# Mutating an antibody against a phage tail assembly protein

The target was a phage tail assembly protein from Paraburkholderia: MNDFDEEAKKEDPPAELPSEKTIVLRKPITIGAGADQVVYSEITLNEPSVDQIEKFIKKLKGTNEIDAMRYFVALVSGVLPSVIGQMGARDWNDAQEYLQAFFPKSGSPAIGNM

The starting antibody Fv, with heavy (H:) and light (L:) chains each numbered sequentially, was: VH: EVKLEESGGGLVQPGGSMKLSCVASGIFFSNLPMSWVRQSPEKGLEWVAEIQTKLLNYATHYAASVKGRFTISRDDSKSSVYLQMNNLRPEDTGIYYCTTWKIIGLFVDYWGQGTSLTVSS VL: DIVLTQSPASLAVSLGQRATISCRASESVATYLGDYLNWFQQRPGQPPKLLIYAASILASGVPARFSGSGSGTDFSLNIHPMEEDDTAMYFCQQSLSYPVTFGGGTKLEIK

Here is the predicted structure of the unmutated complex.
Amino acid sequence: MNDFDEEAKKEDPPAELPSEKTIVLRKPITIGAGADQVVYSEITLNEPSVDQIEKFIKKLKGTNEIDAMRYFVALVSGVLPSVIGQMGARDWNDAQEYLQAFFPKSGSPAIGNM
Amino acid sequence: EVKLEESGGGLVQPGGSMKLSCVASGIFFSNLPMSWVRQSPEKGLEWVAEIQTKLLNYATHYAASVKGRFTISRDDSKSSVYLQMNNLRPEDTGIYYCTTWKIIGLFVDYWGQGTSLTVSS
Amino acid sequence: DIVLTQSPASLAVSLGQRATISCRASESVATYLGDYLNWFQQRPGQPPKLLIYAASILASGVPARFSGSGSGTDFSLNIHPMEEDDTAMYFCQQSLSYPVTFGGGTKLEIK
Repeated sequence: MNDFDEEAKKEDPPAELPSEKTIVLRKPITIGAGADQVVYSEITLNEPSVDQIEKFIKKLKGTNEIDAMRYFVALVSGVLPSVIGQMGARDWNDAQEYLQAFFPKSGSPAIGNM
Repeated sequence: EVKLEESGGGLVQPGGSMKLSCVASGIFFSNLPMSWVRQSPEKGLEWVAEIQTKLLNYATHYAASVKGRFTISRDDSKSSVYLQMNNLRPEDTGIYYCTTWKIIGLFVDYWGQGTSLTVSS
Repeated sequence: DIVLTQSPASLAVSLGQRATISCRASESVATYLGDYLNWFQQRPGQPPKLLIYAASILASGVPARFSGSGSGTDFSLNIHPMEEDDTAMYFCQQSLSYPVTFGGGTKLEIK
């Protein structure tokens, strides 16, 4: 069956997917006014837990993809969804790239018992 | 508007070589894994190769039928992915698409229009 | 490799009726993240277009008359009501493991 996979390629070591990713925001996010102002200069994403992935899947089925992803980024960063919604597009895409690596599209198990 | 444009196909004899290119626009290319998928009447749709982003150290994967003959590569500064094809065989004949997917919209696929490769003596 | 077997190979359906296309995987594509089974439509002269991912979730911009069902190894694509623009080839795809594989396709036509 598999004896025609003749050139078992010696692959580079698998890329090590970091357990956290800090995104330095290109444009800081400011919440509030005056003395109560809070400024986010970075967002730190943590590797999702199985429970956080399950919550994301439930949200995806119950709402829409954009709302679910905002919720997921909030879950893994500990930052409110309203703040996540103010991220610039480039920072947002960096966040999605990191989280996307835990969801194989082309069939390599990346998460859990896969 | 997202656009993937393949080029480099044509007629080549068995044992020959060809390099395909795909240029992306309207997306943040460097954040996206890239793949080649081919299509022929005989074999239908067949995944060929994938290259990951810098985050995953540009890791590559190949179908068994092309391993050792084809090399996928990318140049993020040119928003381009390439497929170097060596020792071509008639069964490599088909339309070659470059593809990607993006997690915004969760599994939104983007496909180019394809470039035709014919391997014939 | 996970082999996907589609049936039927060809199907003709009257306007307004239901079209059902089946896909069977040689191994389970189920995970706790869902089923890694996707459906594509390909109109003549065009590249494939994603319709359904994770067995049952509509891709962005896909009309609600398309639906997907099934789990594990047995999956179905349903089109109801059938419209003239739905004449195309339809493919299932598994994206769980390398190599990524596709079904052989189903040609769908208006009867």

Every structure and effect on binding described here was computed by a predictive model rather than measured.

1. The first mutant, L:Thr31Ile, was predicted to bind about as well as the starting design. This CDR-L1 threonine had no stable target contact, and the greasier isoleucine only grazed target Pro104 and Asn113. The starting design remained the current lead.

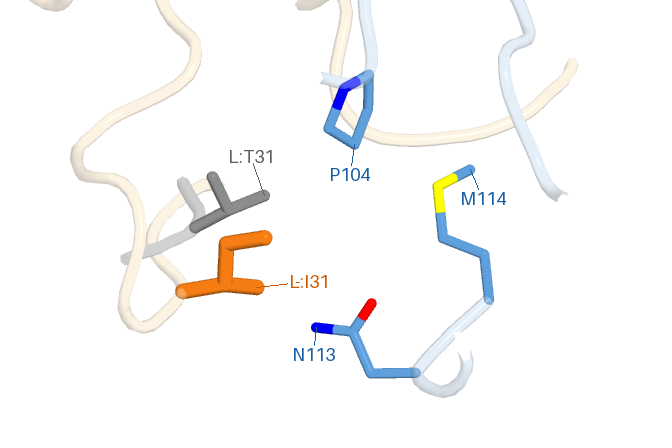
L:Thr31Ile near target Pro104 and Asn113, with the old side chain gray, the new one orange and target residues blue. The close-ups each come from a single predicted structure, whose polar contacts are dashed; the discussion ignores those that don't recur across predictions.

2. Combining H:Leu55Gly, H:Asn57Val, H:Asp109Leu and L:Gln93Asn made predicted binding far worse, with no reliable pose. In CDR-H2, H:Leu55 had rested against target Leu17 and Glu97, while the other three positions had little or no contact. Losing that side chain was a plausible cause, though it was never tested alone.

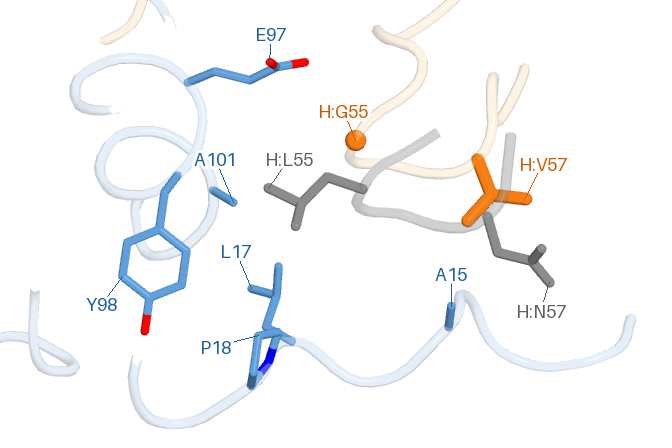
H:Leu55Gly and H:Asn57Val with target Ala15, Leu17 and Glu97.

3. The CDR-H3 mutations H:Trp101Gly, H:Ile103Asn and H:Leu106Gln left predicted binding essentially unchanged. Glycine gave up tryptophan's packing against target Lys105. In a shifted pose, H:Asn103 hydrogen-bonded to the backbone of target Phe103, and H:Gln106 met target Gln100 where leucine had met Phe56. New backbone hydrogen bonds may have offset the lost packing, and nothing was kept.

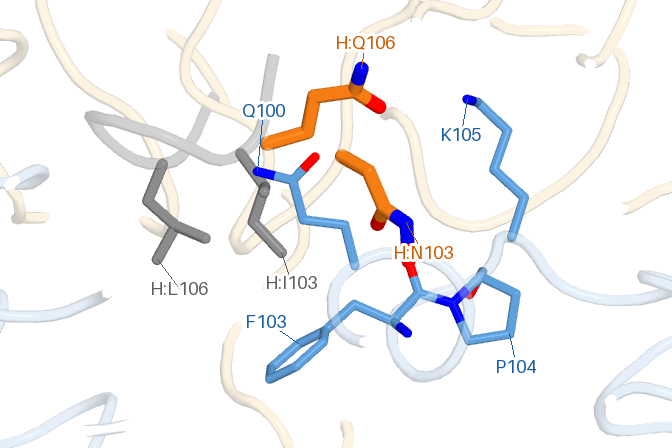
H:Ile103Asn and H:Leu106Gln near target Gln100 and Phe103, with the old binder laid onto the new pose.

4. With H:Ile103Ala, L:Leu96Thr and L:Tyr98Ser, the antibody was predicted to bind much as before. Alanine surrendered isoleucine's contacts with target Gln96 and Gln100, and L:Thr96 hardly reached the target. L:Ser98 exchanged tyrosine's packing at target Ser106 and Gly107 for contact with Pro109 and a hydrogen bond to the Ser108 backbone. This apparently even trade was not adopted.

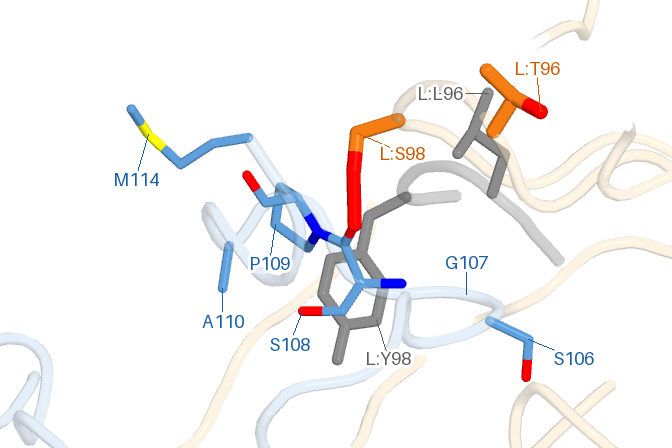
L:Tyr98Ser and L:Leu96Thr beside target Ser106, Ser108 and Pro109.

5. The mutant carrying H:Trp101Asp, H:Leu106Phe and H:Phe107Pro was predicted to bind better and became the current lead. Aspartate formed a salt bridge with target Lys105, which tryptophan had merely leaned on. Where leucine had contacted only target Phe56, the larger H:Phe106 also reached Met69, Phe72, Leu99, Gln100 and Phe103. H:Pro107 gave a previously idle position contact with target Glu65. Charge pairing and fuller hydrophobic packing probably helped, but their contributions could not be separated.

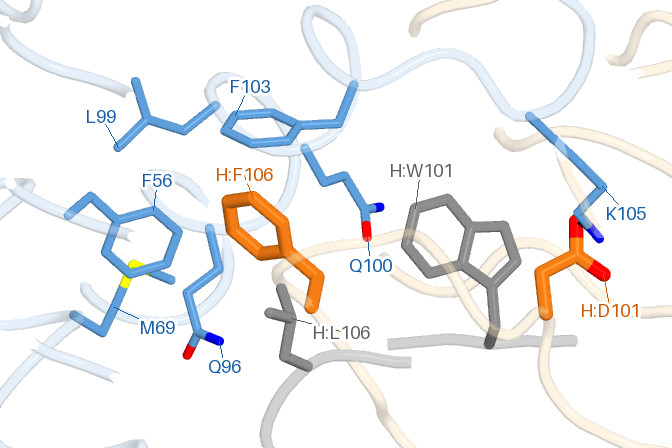
H:Leu106Phe and H:Trp101Asp with target Phe56, Met69, Phe103 and Lys105.

6. Next came H:Thr53His, H:Pro107Tyr and L:Tyr98Val, a combination predicted to bind far worse. The replaced residues had supplied, respectively, a hydrogen bond to target Glu97 and packing against Glu65 and Lys105. Bulky rings may have crowded the first two sites, but there was no trustworthy pose to confirm it.

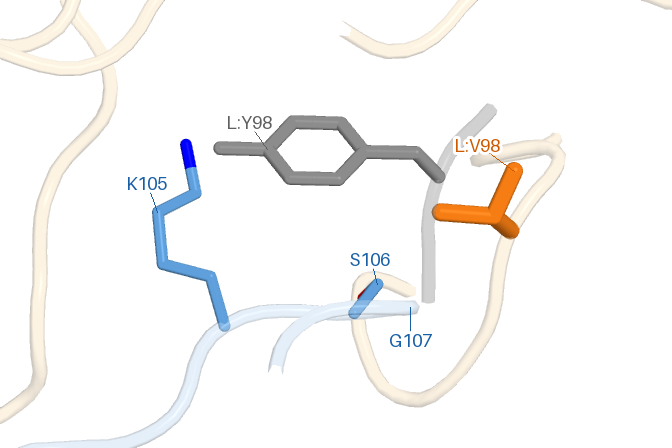
L:Tyr98Val beside target Lys105, Ser106 and Gly107.

7. Together, H:Ile103Gln, L:Ala30Glu, L:Thr31Ile and L:Leu96Phe improved predicted binding, and all four were carried forward. Their own contacts did not explain why. Glutamine loosened isoleucine's packing against target Gln100 and Phe103, L:Phe96 lost a backbone hydrogen bond to target Ser106, and neither CDR-L1 mutation made lasting contact. The benefit may have come from a shifted pose, which brought H:Ile104 against target Ile57, L:Tyr32 against Ile53 and L:Leu33 against Glu54.

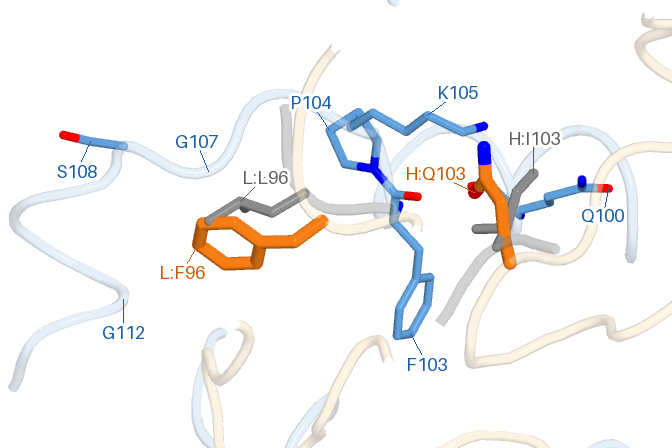
L:Leu96Phe and H:Ile103Gln with target Gln100, Pro104 and Lys105.

8. A mutant with H:Leu56Ile, L:Ser95Val and L:Phe96Pro was predicted to bind much worse than the current lead. H:Ile56 contacted target Leu17 instead of Ala15 and Ala101, L:Val95 pressed against Lys105, and L:Pro96 skimmed Pro104. These modest differences did not account for the drop, although proline and the branched valine might have strained CDR-L3.

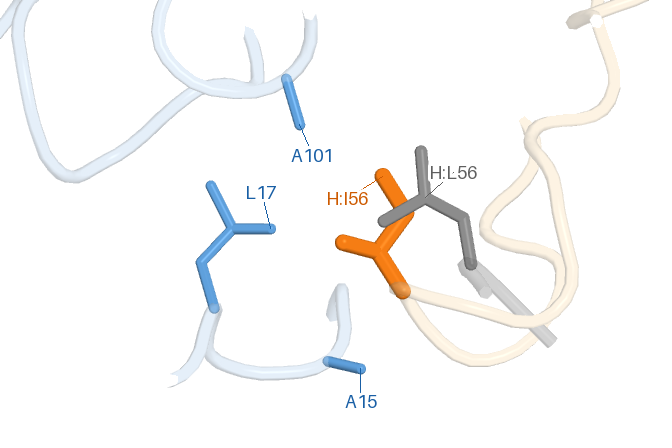
H:Leu56Ile among target Ala15, Leu17 and Ala101.

9. Introducing L:Glu30Pro, L:Phe96Leu and L:Tyr98Leu sharply worsened predicted binding and left the pose uncertain. Of the replaced residues, only L:Tyr98 had made substantial contact, with target Lys105. Removing its ring may have mattered, as may the backbone constraint of proline in CDR-L1.

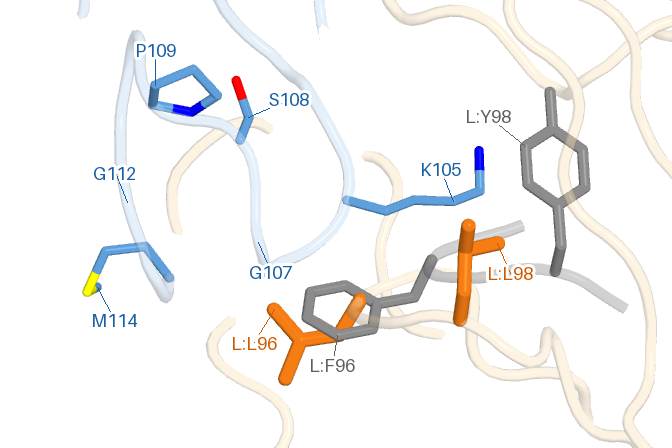
L:Phe96Leu and L:Tyr98Leu near target Lys105 and Gly107.

10. The single mutant L:Ser97Lys was predicted to bind better and took over as the current lead. Serine and lysine alike only brushed target Lys105, so direct contact offered no explanation. The pose did move, bringing H:Pro33 against target Gln100, which suggested an indirect effect.

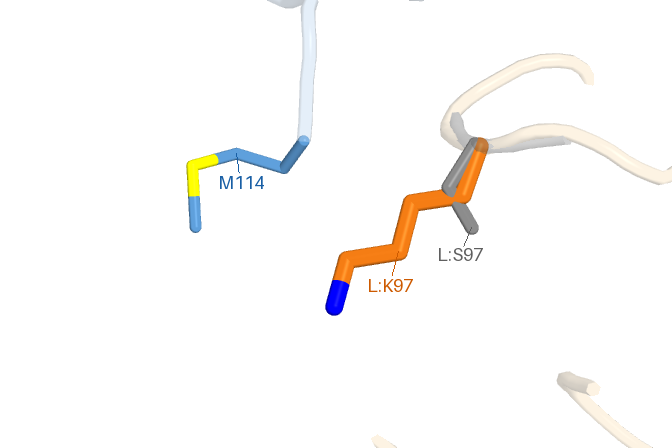
L:Ser97Lys and target Met114, with the old binder laid onto the new pose.

11. H:Asn57Ile, H:Phe106Tyr and L:Lys97Trp gave a mutant predicted to bind far worse, with no dependable placement on the target. H:Asn57 and L:Lys97 had been peripheral, but H:Phe106 had nestled among target Met69, Gln96, Leu99, Gln100 and Phe103. Tyrosine's hydroxyl may have suited that largely nonpolar patch poorly, though the other mutations could also have been responsible.

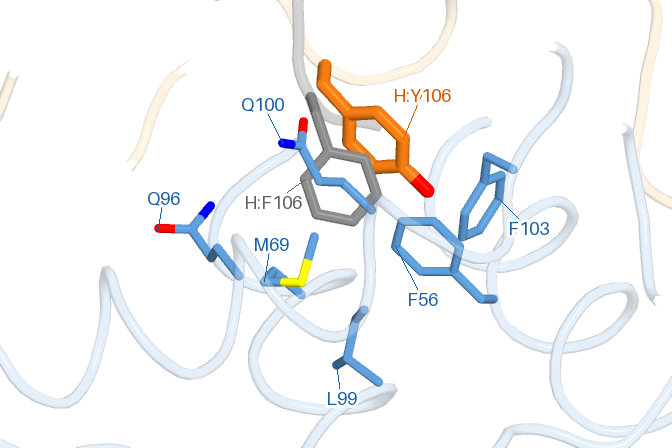
H:Phe106Tyr laid onto the earlier design's pose, near target Met69, Leu99 and Phe103.

12. With H:Ile104Pro, H:Phe106Leu, L:Gly34Asp and L:Tyr53Ile, predicted binding fell steeply and no convincing pose emerged. H:Ile104 had contacted target Ile57 and Phe103, while the framework residue L:Tyr53 had touched Leu60 and hydrogen-bonded to Glu65. The mutant altered both, removed the H:Phe106 ring and put a charge near target Ile57. Any of these could have hurt.

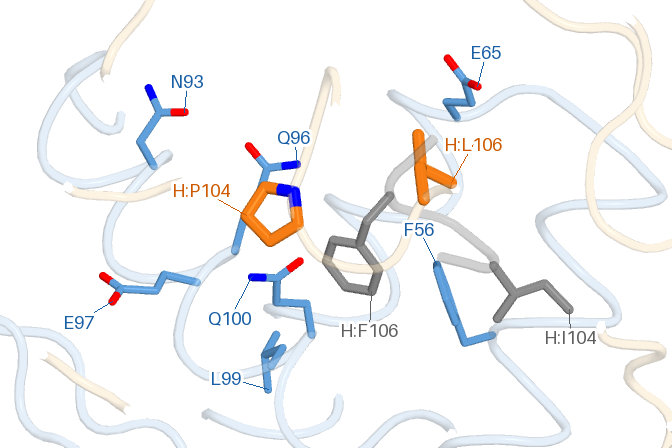
H:Phe106Leu and H:Ile104Pro laid onto the earlier design's pose, near target Phe56, Leu99 and Gln100.

13. On its own, L:Tyr98Asp yielded an antibody predicted to bind much worse. Tyrosine had lain against target Lys105, but aspartate, despite its complementary charge, settled against Gly107. As the pose shifted, the salt bridge from H:Glu50 to target Lys105 disappeared too. Since serine had been tolerated in mutant 4, the problem may have been the added charge or a newer reliance on the ring.

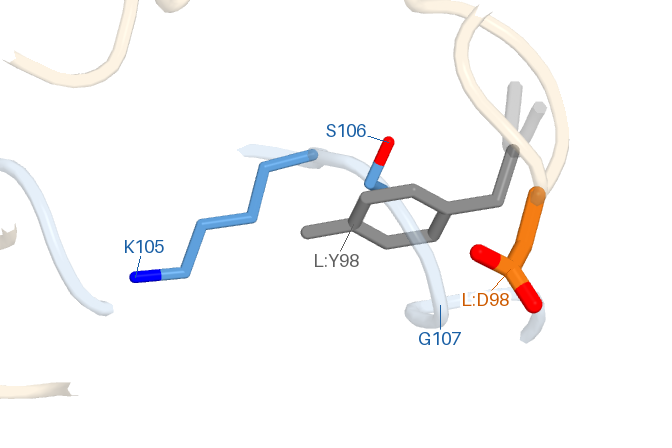
L:Tyr98Asp with target Lys105, Ser106 and Gly107.

14. The combination of H:Asp101Gly, H:Phe106Gln, H:Pro107Phe and L:Ile31Gly was predicted to bind far worse and could not be placed reliably. It removed a salt bridge to target Lys105, the ring against Phe103, the proline against Glu65 and a light touch on Pro104. H:Gly101 and H:Gln106 had been tolerated in mutant 3, so their cost probably depended on the surrounding interface.

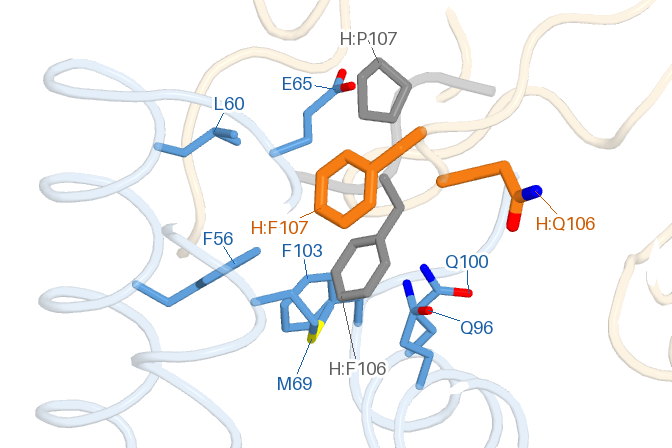
H:Phe106Gln and H:Pro107Phe near target Glu65, Met69 and Phe103.

Mutant 10 was the best design overall, combining its own mutation with those of mutants 5 and 7. It was predicted to bind far better than the start, with moderate confidence in the modelled interface. Its sequence was: VH: EVKLEESGGGLVQPGGSMKLSCVASGIFFSNLPMSWVRQSPEKGLEWVAEIQTKLLNYATHYAASVKGRFTISRDDSKSSVYLQMNNLRPEDTGIYYCTTDKQIGFPVDYWGQGTSLTVSS VL: DIVLTQSPASLAVSLGQRATISCRASESVEIYLGDYLNWFQQRPGQPPKLLIYAASILASGVPARFSGSGSGTDFSLNIHPMEEDDTAMYFCQQSFKYPVTFGGGTKLEIK

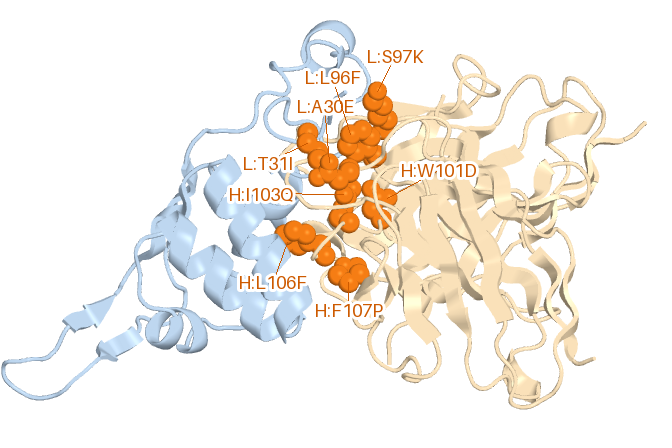
The final complex, with the target pale blue, the binder pale orange and side chains that differ from the start as orange spheres.

The predictions favored a nonpolar aromatic ring, H:Phe106, against target Met69, Leu99 and Phe103, with H:Ile104 and H:Pro107 packing nearby. Around target Lys105, they favored the acids H:Asp101 and H:Glu50 alongside the ring of L:Tyr98. Polar side chains supplied hydrogen bonds, from H:Asn31 and H:Thr53 to target Glu97 and from L:Tyr53 to Glu65, while H:Leu55 and H:Leu56 covered target Leu17.

The clearest mutation to avoid was L:Tyr98Asp, and the only one predicted to help on its own was L:Ser97Lys. The predictions also disfavored replacing H:Phe106, stripping H:Leu55, enlarging H:Thr53 or H:Pro107, and putting proline at H:104, L:30 or L:96, although each of those warnings came from mutants with several changes.